Designing a nanobody against a bacterial polyketide cyclase

Target, a bacterial polyketide cyclase: MNAISWPKKWIPGETDNFVSNEVIVKGLDFNKVVQHLRDASHWEKYYKNSGNVRVYNQDDTILKDKTRFRFETFGFLVEAQVEEFELKDTILRLAWRGWNEAKGDEYLEAYHAWIVEKLDNDRVRILTQESQSGVPAKALAKSVPNAMLNGHQAWLDGLVAYSR

Starting nanobody, numbered sequentially along the chain: QVQLVESGGGMVQPGGSLRLSCAASGFTINLYAISWVRRAPGKGPEWVSTIRPADGKTYYADSVKGRFTISRDNAKNTLYLQMNSLKPEDTALYYCARTLTWDSDDLIVDHWGQGTQVTVSS

Backbone model:
Amino acid sequence: MNAISWPKKWIPGETDNFVSNEVIVKGLDFNKVVQHLRDASHWEKYYKNSGNVRVYNQDDTILKDKTRFRFETFGFLVEAQVEEFELKDTILRLAWRGWNEAKGDEYLEAYHAWIVEKLDNDRVRILTQESQSGVPAKALAKSVPNAMLNGHQAWLDGLVAYSR
Amino acid sequence: QVQLVESGGGMVQPGGSLRLSCAASGFTINLYAISWVRRAPGKGPEWVSTIRPADGKTYYADSVKGRFTISRDNAKNTLYLQMNSLKPEDTALYYCARTLTWDSDDLIVDHWGQGTQVTVSS
């Protein structure tokens, strides 16, 4: 199974918060999953903790390398840029850097990475991991430690259901 | 230290209006989603309204849509709820809350205020 490639700044265990979510589903259509994940305008149809998506400097809402976009999640307005994009017949790698427009102790930044891959025996694997830095990330991890973990599980479950 | 302090509650006749305020301290109000949640006598918490960060998109429960308006004043770091056409069923303790979600069934609250009582009675 493939692993997410972490830039040095974002290595899990060296930042202020980290979550990892994974699902493996038999009989799921890889191309549908990729389509529904890449089109950020569709996220709120299957992941209620997302919305207000805007993609900058593009005619469509399909995420690709260096796409600049923004969306709302976990009570934050997140500015984002795709920093890793690779799509092949059996694997998607998609990662973006996210940040809020704040300074000092209110600044939060994150790296959110995905792998969608075909496995043998008609299986599809979906992995999503997020690494965060900032005072708000430390505070969230202490005050509501499972909020992001449970939210990203809802994202995976919604993506799977929407892709059946 | 995150604090949320509600005010503006009181008694009002059916059809009347009230404006609730929530003074926030310890954080910048427009960087977070902030919600109004109410608790009627003998009932659990009910989500009322949310304003999202930055551009301030607003959401309302069906029971209050068209009658209540959530807003904020970023310079005063204060959230508001304008309540018009009040009904007896709006009687509740109203809380200001910093929230991570705005779904009424899966509302995740980061910080609660202490609440302000609204009573609608003839």
């Amino acid at each position: 199974m493939n692993a997410i490639s972490w830039p040095k700044k974002w290595i899990p265990g060296e930042t202020d918060n980290f979550v990892s979510n994974e699902v493996i589903v038999k009989g799921l259509d890889f191309n549908k999953v990729v389509q529904h994940l890449r089109d950020a305008s569709h996220w709120e149809k299957y992941y209620k903790n997302s919305g207000n998506v805007r993609v900058y400097n593009q005619d469509d809402t399909i995420l690709k390398d260096k796409t600049r976009f923004r969306f709302e999640t976990f009570g934050f307005l997140v500015e984002a840029q795709v920093e890793e994009f690779e799509l092949k017949d059996t694997i998607l790698r998609l990662a973006w850097r996210g940040w809020n427009e704040a300074k000092g102790d209110e600044y939060l930044e994150a790296y959110h990475a995905w792998i969608v891959e075909k496995l043998d025996n008609d299986r599809v694997r979906i992995l999503t991991q997020e690494s965060q830095s900032g005072v708000p990330a430390k505070a969230l991890a202490k005050s509501v430690p499972n909020a992001m973990l449970n939210g990203h599980q809802a994202w995976l479950d919604g993506l799977v259901a929407y892709s059946r | 230290q995150v604090q949320l302090v509600e005010s503006g509650g009181g008694m009002v006749q059916p059809g009347g209006s009230l404006r609730l305020s929530c003074a926030a301290s310890g954080f910048t109000i427009n960087l977070y989603a902030i919600s109004w949640v109410r608790r009627a006598p003998g009932k659990g918490p009910e989500w009322v309204s949310t304003i999202r960060p930055a551009d301030g998109k607003t959401y309302y429960a069906d029971s209050v849509k068209g009658r209540f308006t959530i807003s904020r004043d970023n310079a005063k770091n204060t959230l508001y709820l304008q309540m018009n056409s009040l009904k007896p069923e709006d009687t509740a303790l109203y809380y200001c809350a910093r929230t991570l979600t705005w779904d009424s069934d899966d509302l995740i609250v980061d910080h609660w205020g202490q609440g302000t009582q609204v009573t609608v009675s003839s």

All structures and binding outcomes here are computed predictions, with no affinity measurements behind them.

1. The first trial combines Y32W in CDR1, R52K in CDR2 and L100Y in CDR3, and is predicted to weaken binding. In the starting binder, Tyr32 rests against target Phe76, Arg52 forms a salt bridge with target Glu72, and Leu100 sits among target Phe74, Leu140 and Val144. The variant cannot be placed reliably on the target, so its contacts are unknown, and no single change can be blamed. The starting design remains the running best.

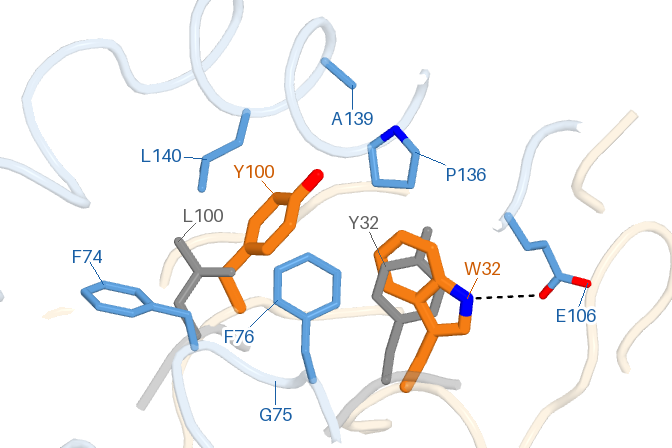
L100Y and Y32W near target Phe74, Phe76, Glu106 and Leu140, with old side chains in gray, new ones in orange and target residues in blue. Only one of the repeated predictions is pictured each time, with dashes for its possible hydrogen bonds; the discussion ignores those that don't recur across predictions.

2. D55Y, in CDR2, leaves predicted affinity about the same and is not kept. Binder Asp55 hydrogen-bonds to target Asn52 but puts a negative charge near target Glu72. Tyrosine removes that charge, lies against target Asn52, Arg70 and Leu77, and hydrogen-bonds to the arginine. A broader contact surface does not automatically bring a gain.

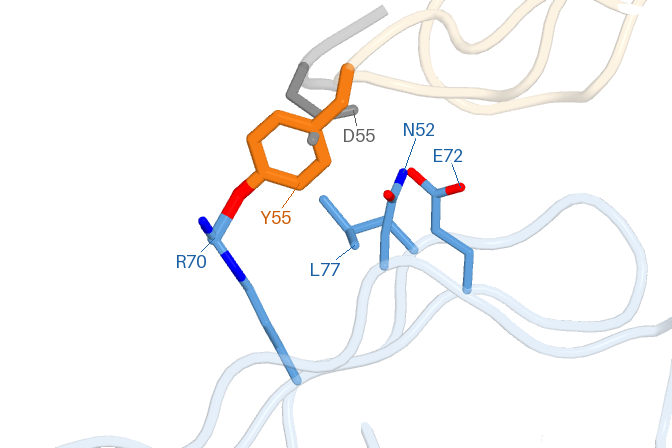
D55Y with target Asn52, Arg70, Glu72 and Leu77.

3. D55E, at the same position, is expected to enhance affinity. Glutamate keeps the hydrogen bond to target Asn52 and adds a salt bridge to target Arg70, although binder Ala54 slips off target Leu77. The extra methylene probably lets the carboxylate reach a positive partner while avoiding target Glu72. This variant becomes the running best.

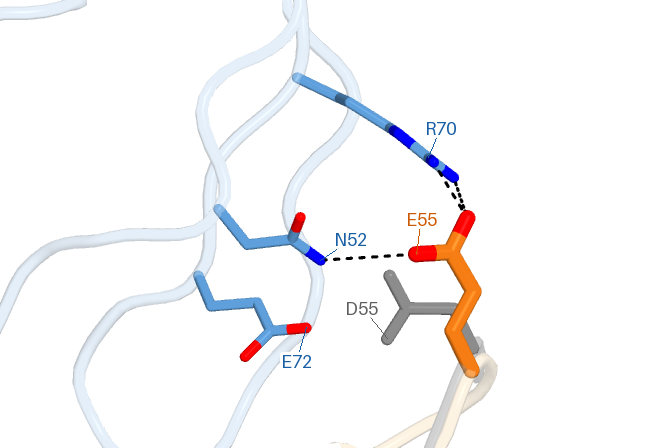
D55E with target Asn52, Arg70 and Glu72.

4. With L31T in CDR1, predicted affinity decreases. Binder Leu31 leans on the target loop residues Ala102 and Glu106, whereas the shorter threonine only grazes target Gly75, Phe76 and Leu77. Binder Thr28 also loses its hydrogen bonds to target Glu106, and new contacts from binder Val2 and Tyr32 apparently do not compensate. Leucine, which may hold CDR1 in position, stays.

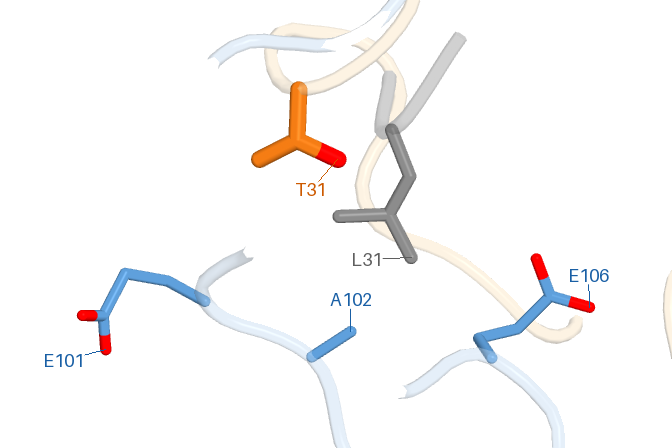
L31T beside target Glu101, Ala102 and Glu106.

5. Pairing I34M in CDR1 with E55D is predicted to impair binding. Binder Ile34 has no lasting contact with the target, while Glu55 supplies the salt bridge to target Arg70. Undoing the previous gain is a plausible cause, but the modelled complex is too uncertain to show what either new residue does. Both changes are dropped.

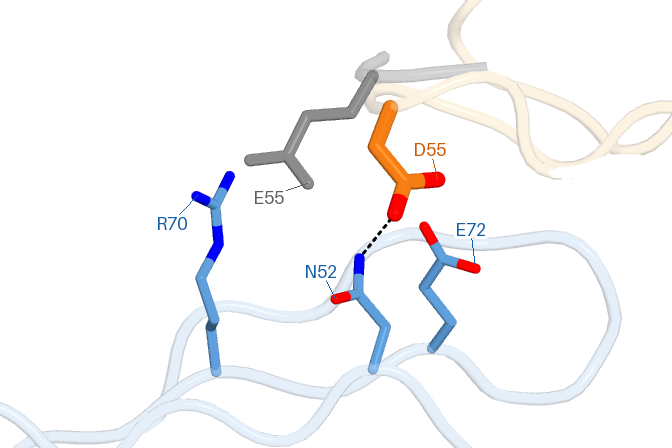
E55D with target Asn52, Arg70 and Glu72.

6. D110M, in CDR3, is predicted to strengthen binding. Binder Asp110 only brushes target Ser143 and Val144, but methionine settles against target Ala139 and Val144. A flexible nonpolar chain probably suits this largely hydrophobic helix and adjoining loop better than a carboxylate, which is costly to strip of water. Elsewhere, binder Ile108 meets target Ala147 and binder Tyr32 hydrogen-bonds to target Glu106, while binder Pro53 and Leu100 lose their packing with target Glu72 and Val144, respectively. Met110 joins the running best.

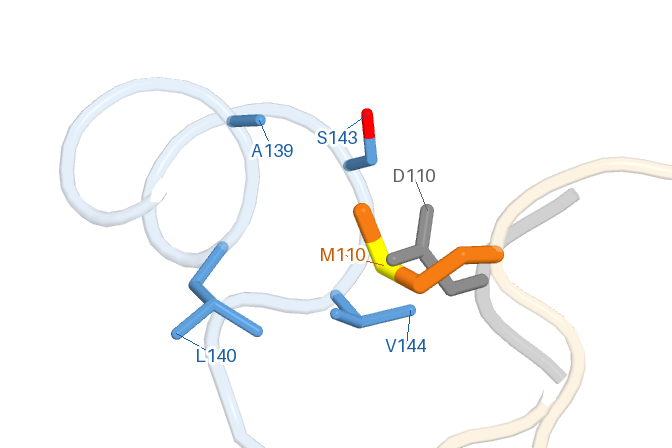
D110M with target Ala139, Leu140, Ser143 and Val144.

7. A54S, in CDR2, is predicted to be harmless but brings no gain. Serine fits against target Leu77, which alanine hardly reaches, and binder Ile108 picks up target Val144. These additions seem to matter little, and the running best keeps Ala54.

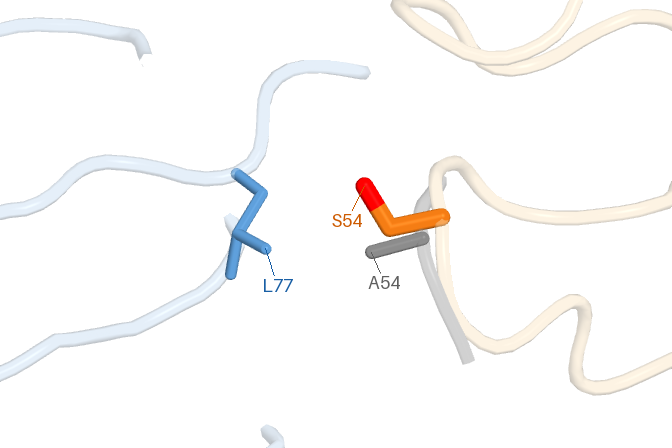
A54S next to target Leu77.

8. Together, Y32H in CDR1 and P53T and E55D in CDR2 are expected to reduce affinity. Histidine gives up the tyrosine's packing with target Phe76 and its hydrogen bond to target Glu106. Threonine trades the proline's nonpolar contacts with target Phe76 and Leu77 for hydrogen bonds to target Glu72. Aspartate loses the bridge to target Arg70 and again sits near the negative charge of target Glu72. Any of these could contribute, and none is kept.

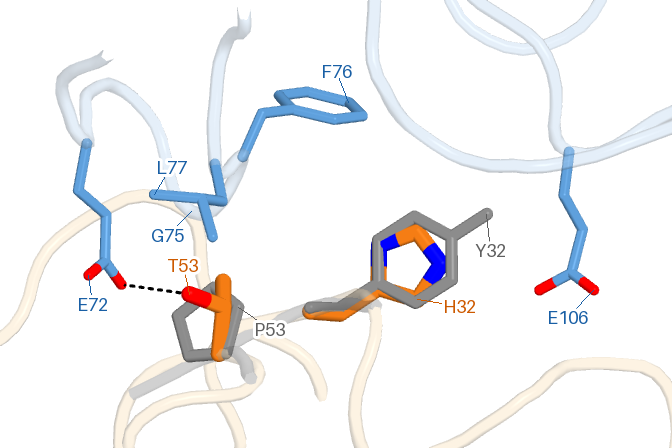
P53T and Y32H with target Glu72, Phe76, Leu77 and Glu106.

9. I34M on its own leaves predicted affinity essentially unchanged. Neither isoleucine nor methionine engages the target in a sustained way, which fits a neutral exchange of hydrophobic side chains in this background. The running best retains Ile34.

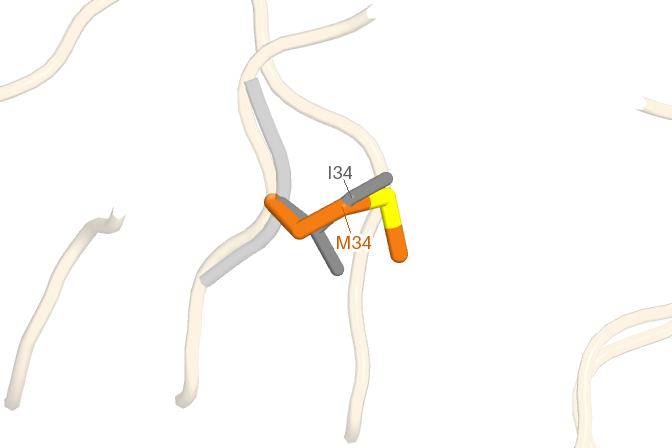
I34M, with no target residue near enough to be drawn.

10. When I34M accompanies the CDR3 changes V109I and M110A, predicted affinity decreases sharply. Alanine loses the methionine's contacts with target Ala139 and Val144. Binder residue 109 no longer skims target Val144, and binder Ile108 leaves target Ala147. Loss of this hydrophobic patch is the likeliest explanation, though the trial does not isolate M110A. The set is discarded.

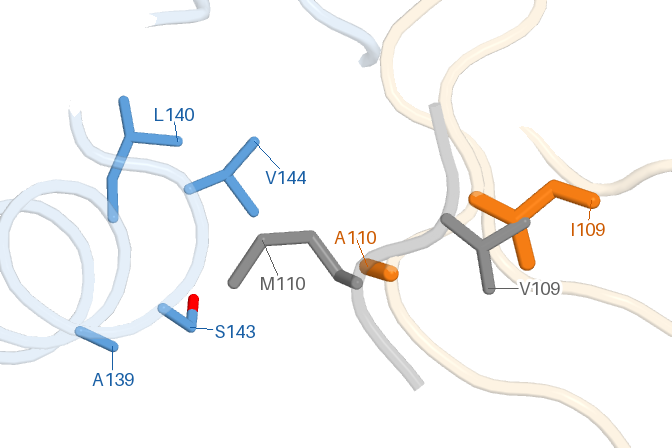
M110A and V109I with target Ala139, Leu140, Ser143 and Val144.

11. A33P, in CDR1, is predicted to be harmful. The main chain of binder Ala33 hydrogen-bonds to that of target Gly75. Proline still touches the glycine, but the bond disappears, plausibly because proline has no amide hydrogen and restricts the backbone. Binder Arg52 also loses its packing with target Glu72, as does binder Pro53 with target Phe76 and Leu77. Alanine stays.

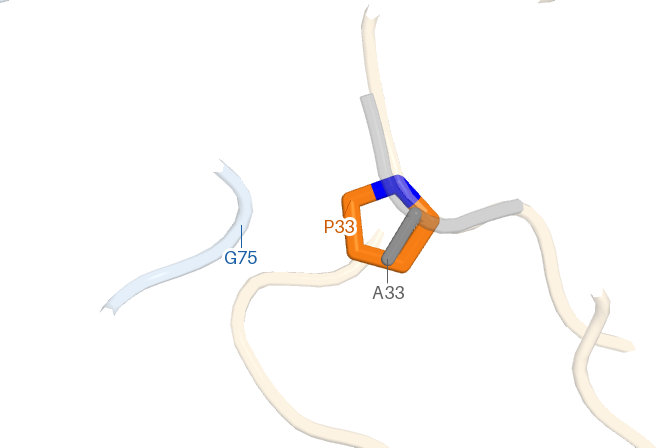
A33P beside target Gly75.

12. The combination of I29L in CDR1 and A54S is predicted to improve binding. Binder residue 29 has no regular target contact before or after, and residue 54 stays at the fringe of target Leu77. Binder Pro53 regains contact with target Glu72, suggesting a subtle loop adjustment. A54S alone is neutral in trial 7, so the gain may come from Leu29 or from the pairing. Both changes enter the running best.

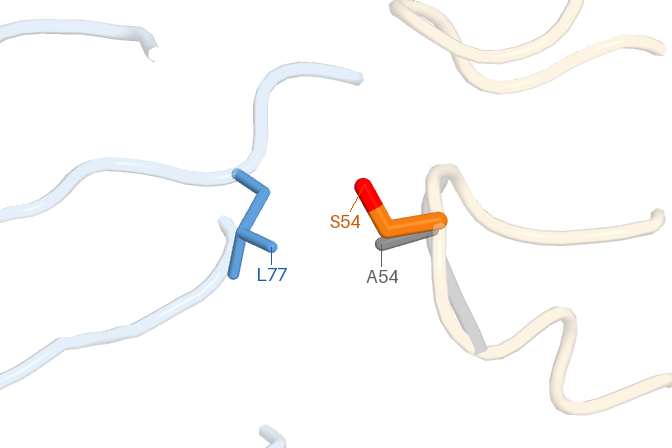
A54S with target Leu77.

13. N30S in CDR1, T58P in CDR2 and D103G in CDR3 are jointly predicted to be helpful. None of the new residues holds a contact with the target. Binder Asp103 had only a glancing approach to target Lys48, and binder Trp102 now loses its contact with target Glu72. The contacts do not explain this gain, although proline and glycine can alter the shapes a loop prefers. All three changes are carried forward.

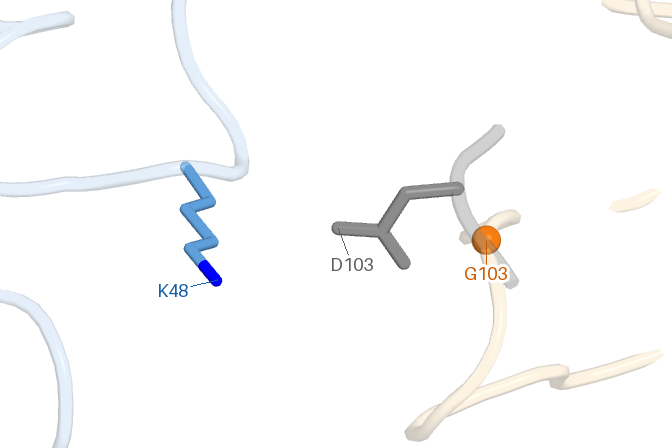
D103G near target Lys48.

14. I34M, made on this new running best, is predicted to weaken binding and is not kept. Binder residue 34 still makes no persistent target contact, but binder Leu100 parts from target Val144 while binder Glu55 gains a hydrogen bond to target Asn52. The effect is presumably indirect. Compare trial 9: a change tolerated in one background can be costly in another.

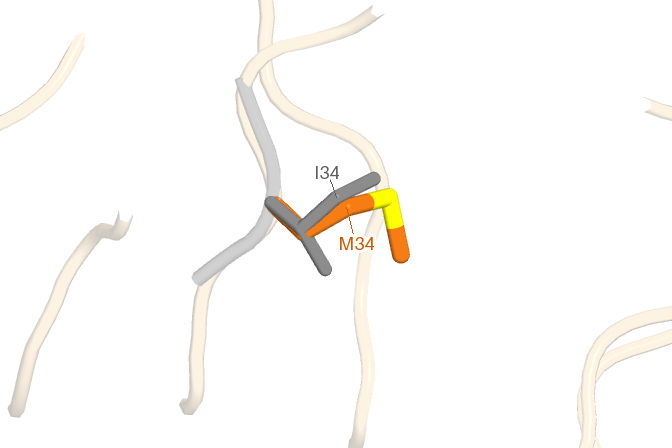
I34M in the binder, with no target residue within drawing range.

15. E55D together with R98E in CDR3 is expected to reduce affinity. Binder Glu55 has no stable target partner in the running best, so a lost salt bridge is not the evident cause. Aspartate hydrogen-bonds to target Asn52 but brings its charge back near target Glu72. At binder position 98, the charge reverses and a faint contact with target Phe76 vanishes, while binder Leu100 loses target Val144. Either change may be responsible, and neither is retained.

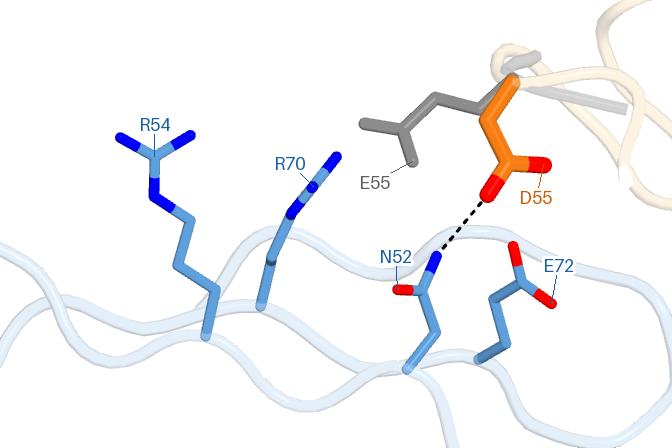
E55D among target Asn52, Arg54, Arg70 and Glu72.

16. R98I and L100Y, both in CDR3, are predicted to impair binding. Isoleucine loses the arginine's marginal contact with target Phe76. Tyrosine keeps the leucine's contacts with target Phe74 and Leu140, adds target Phe76, and hydrogen-bonds to the target backbone at Gly75 and Leu140. However, it gives up target Val144, and binder Met110 comes away from target Ala139 and Val144. The larger ring may disturb neighboring packing, though its effect cannot be separated from that of R98I. The running best stands.

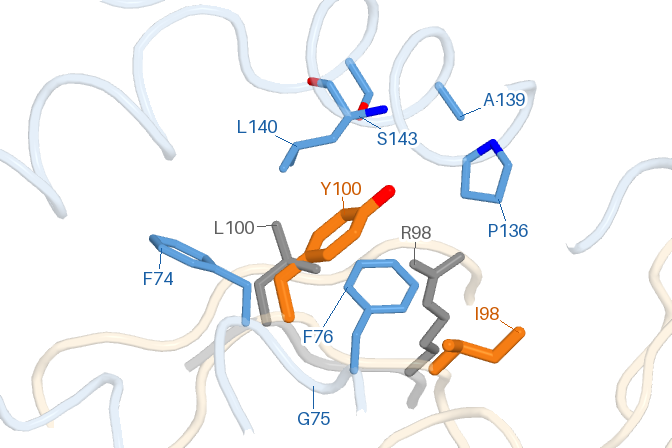
L100Y and R98I with target Phe74, Gly75, Phe76 and Leu140.

17. S54A, E55D and M110D restore starting residues in CDR2 and CDR3, and are expected to reduce affinity greatly. Binder Ala54 makes only slight contact with target Leu77, and Asp55 again lies close to target Glu72. Binder Asp110 hydrogen-bonds to target Ser143 but abandons the methionine's contacts with target Ala139, Leu140 and Val144. The hydrogen bond from binder Tyr32 to target Glu106 also goes. Lost nonpolar packing and renewed charge repulsion probably combine, and the changes are rejected.

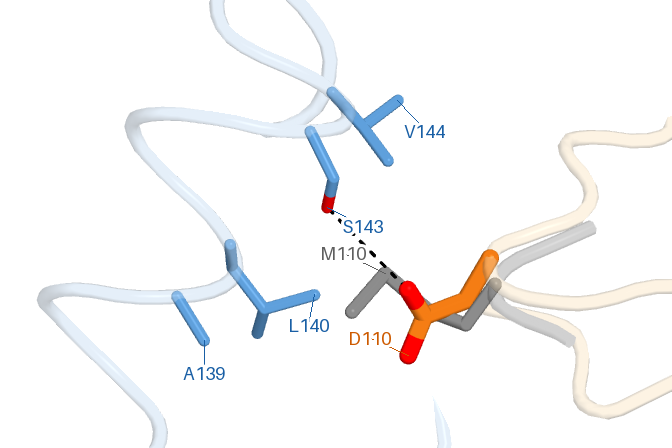
M110D with target Ala139, Leu140, Ser143 and Val144.

The best design overall comes from trial 13. It carries I29L, N30S, A54S, D55E, T58P, D103G and D110M, and is predicted to bind far better than the starting nanobody, with a confidently modelled interface.

Final nanobody: QVQLVESGGGMVQPGGSLRLSCAASGFTLSLYAISWVRRAPGKGPEWVSTIRPSEGKPYYADSVKGRFTISRDNAKNTLYLQMNSLKPEDTALYYCARTLTWGSDDLIVMHWGQGTQVTVSS

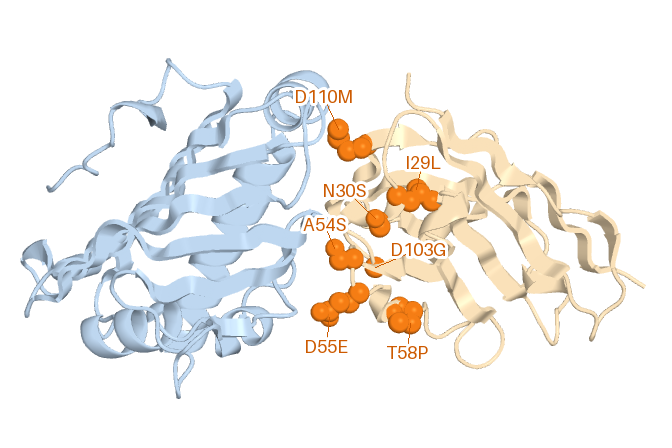
The whole final complex, with the target in pale blue, the binder in pale orange and side chains that differ from the start as orange spheres.

The predictions favor a binder that covers the target's hydrophobic patch with nonpolar CDR3 side chains. Binder Leu100 meets target Phe74, Leu140 and Val144, Met110 spans target Ala139, Leu140 and Val144, and Ile108 rests on target Ala147. Position 110 appears to need both reach and hydrophobicity, since designs with aspartate or alanine there fare worse.

In CDR1, the favored arrangement has binder Thr28 and Tyr32 hydrogen-bonding to target Glu106, with the tyrosine ring against target Phe76. Binder Leu31 reaches target Ala102 and Glu106, and Ala33 pairs its backbone with target Gly75. In CDR2, binder Arg52 offers a positive charge to target Glu72, and Pro53 fits against target Glu72, Gly75 and Leu77. Glutamate is preferred to aspartate at binder position 55, although its bridge to target Arg70 does not persist in the final model.

The predictions argue against threonine at binder position 31, proline at 33, aspartate at 55 or 110 and, in the final background, methionine at 34. Tyrosine at 100 and replacements at 32, 52, 53, 98 and 109 are suspect, but appear only in combinations. Binder Leu29, Ser30, Ser54, Pro58 and Gly103 are worth keeping in the groups in which they arrive, as predicted affinity can increase through residues that make little or no contact with the target.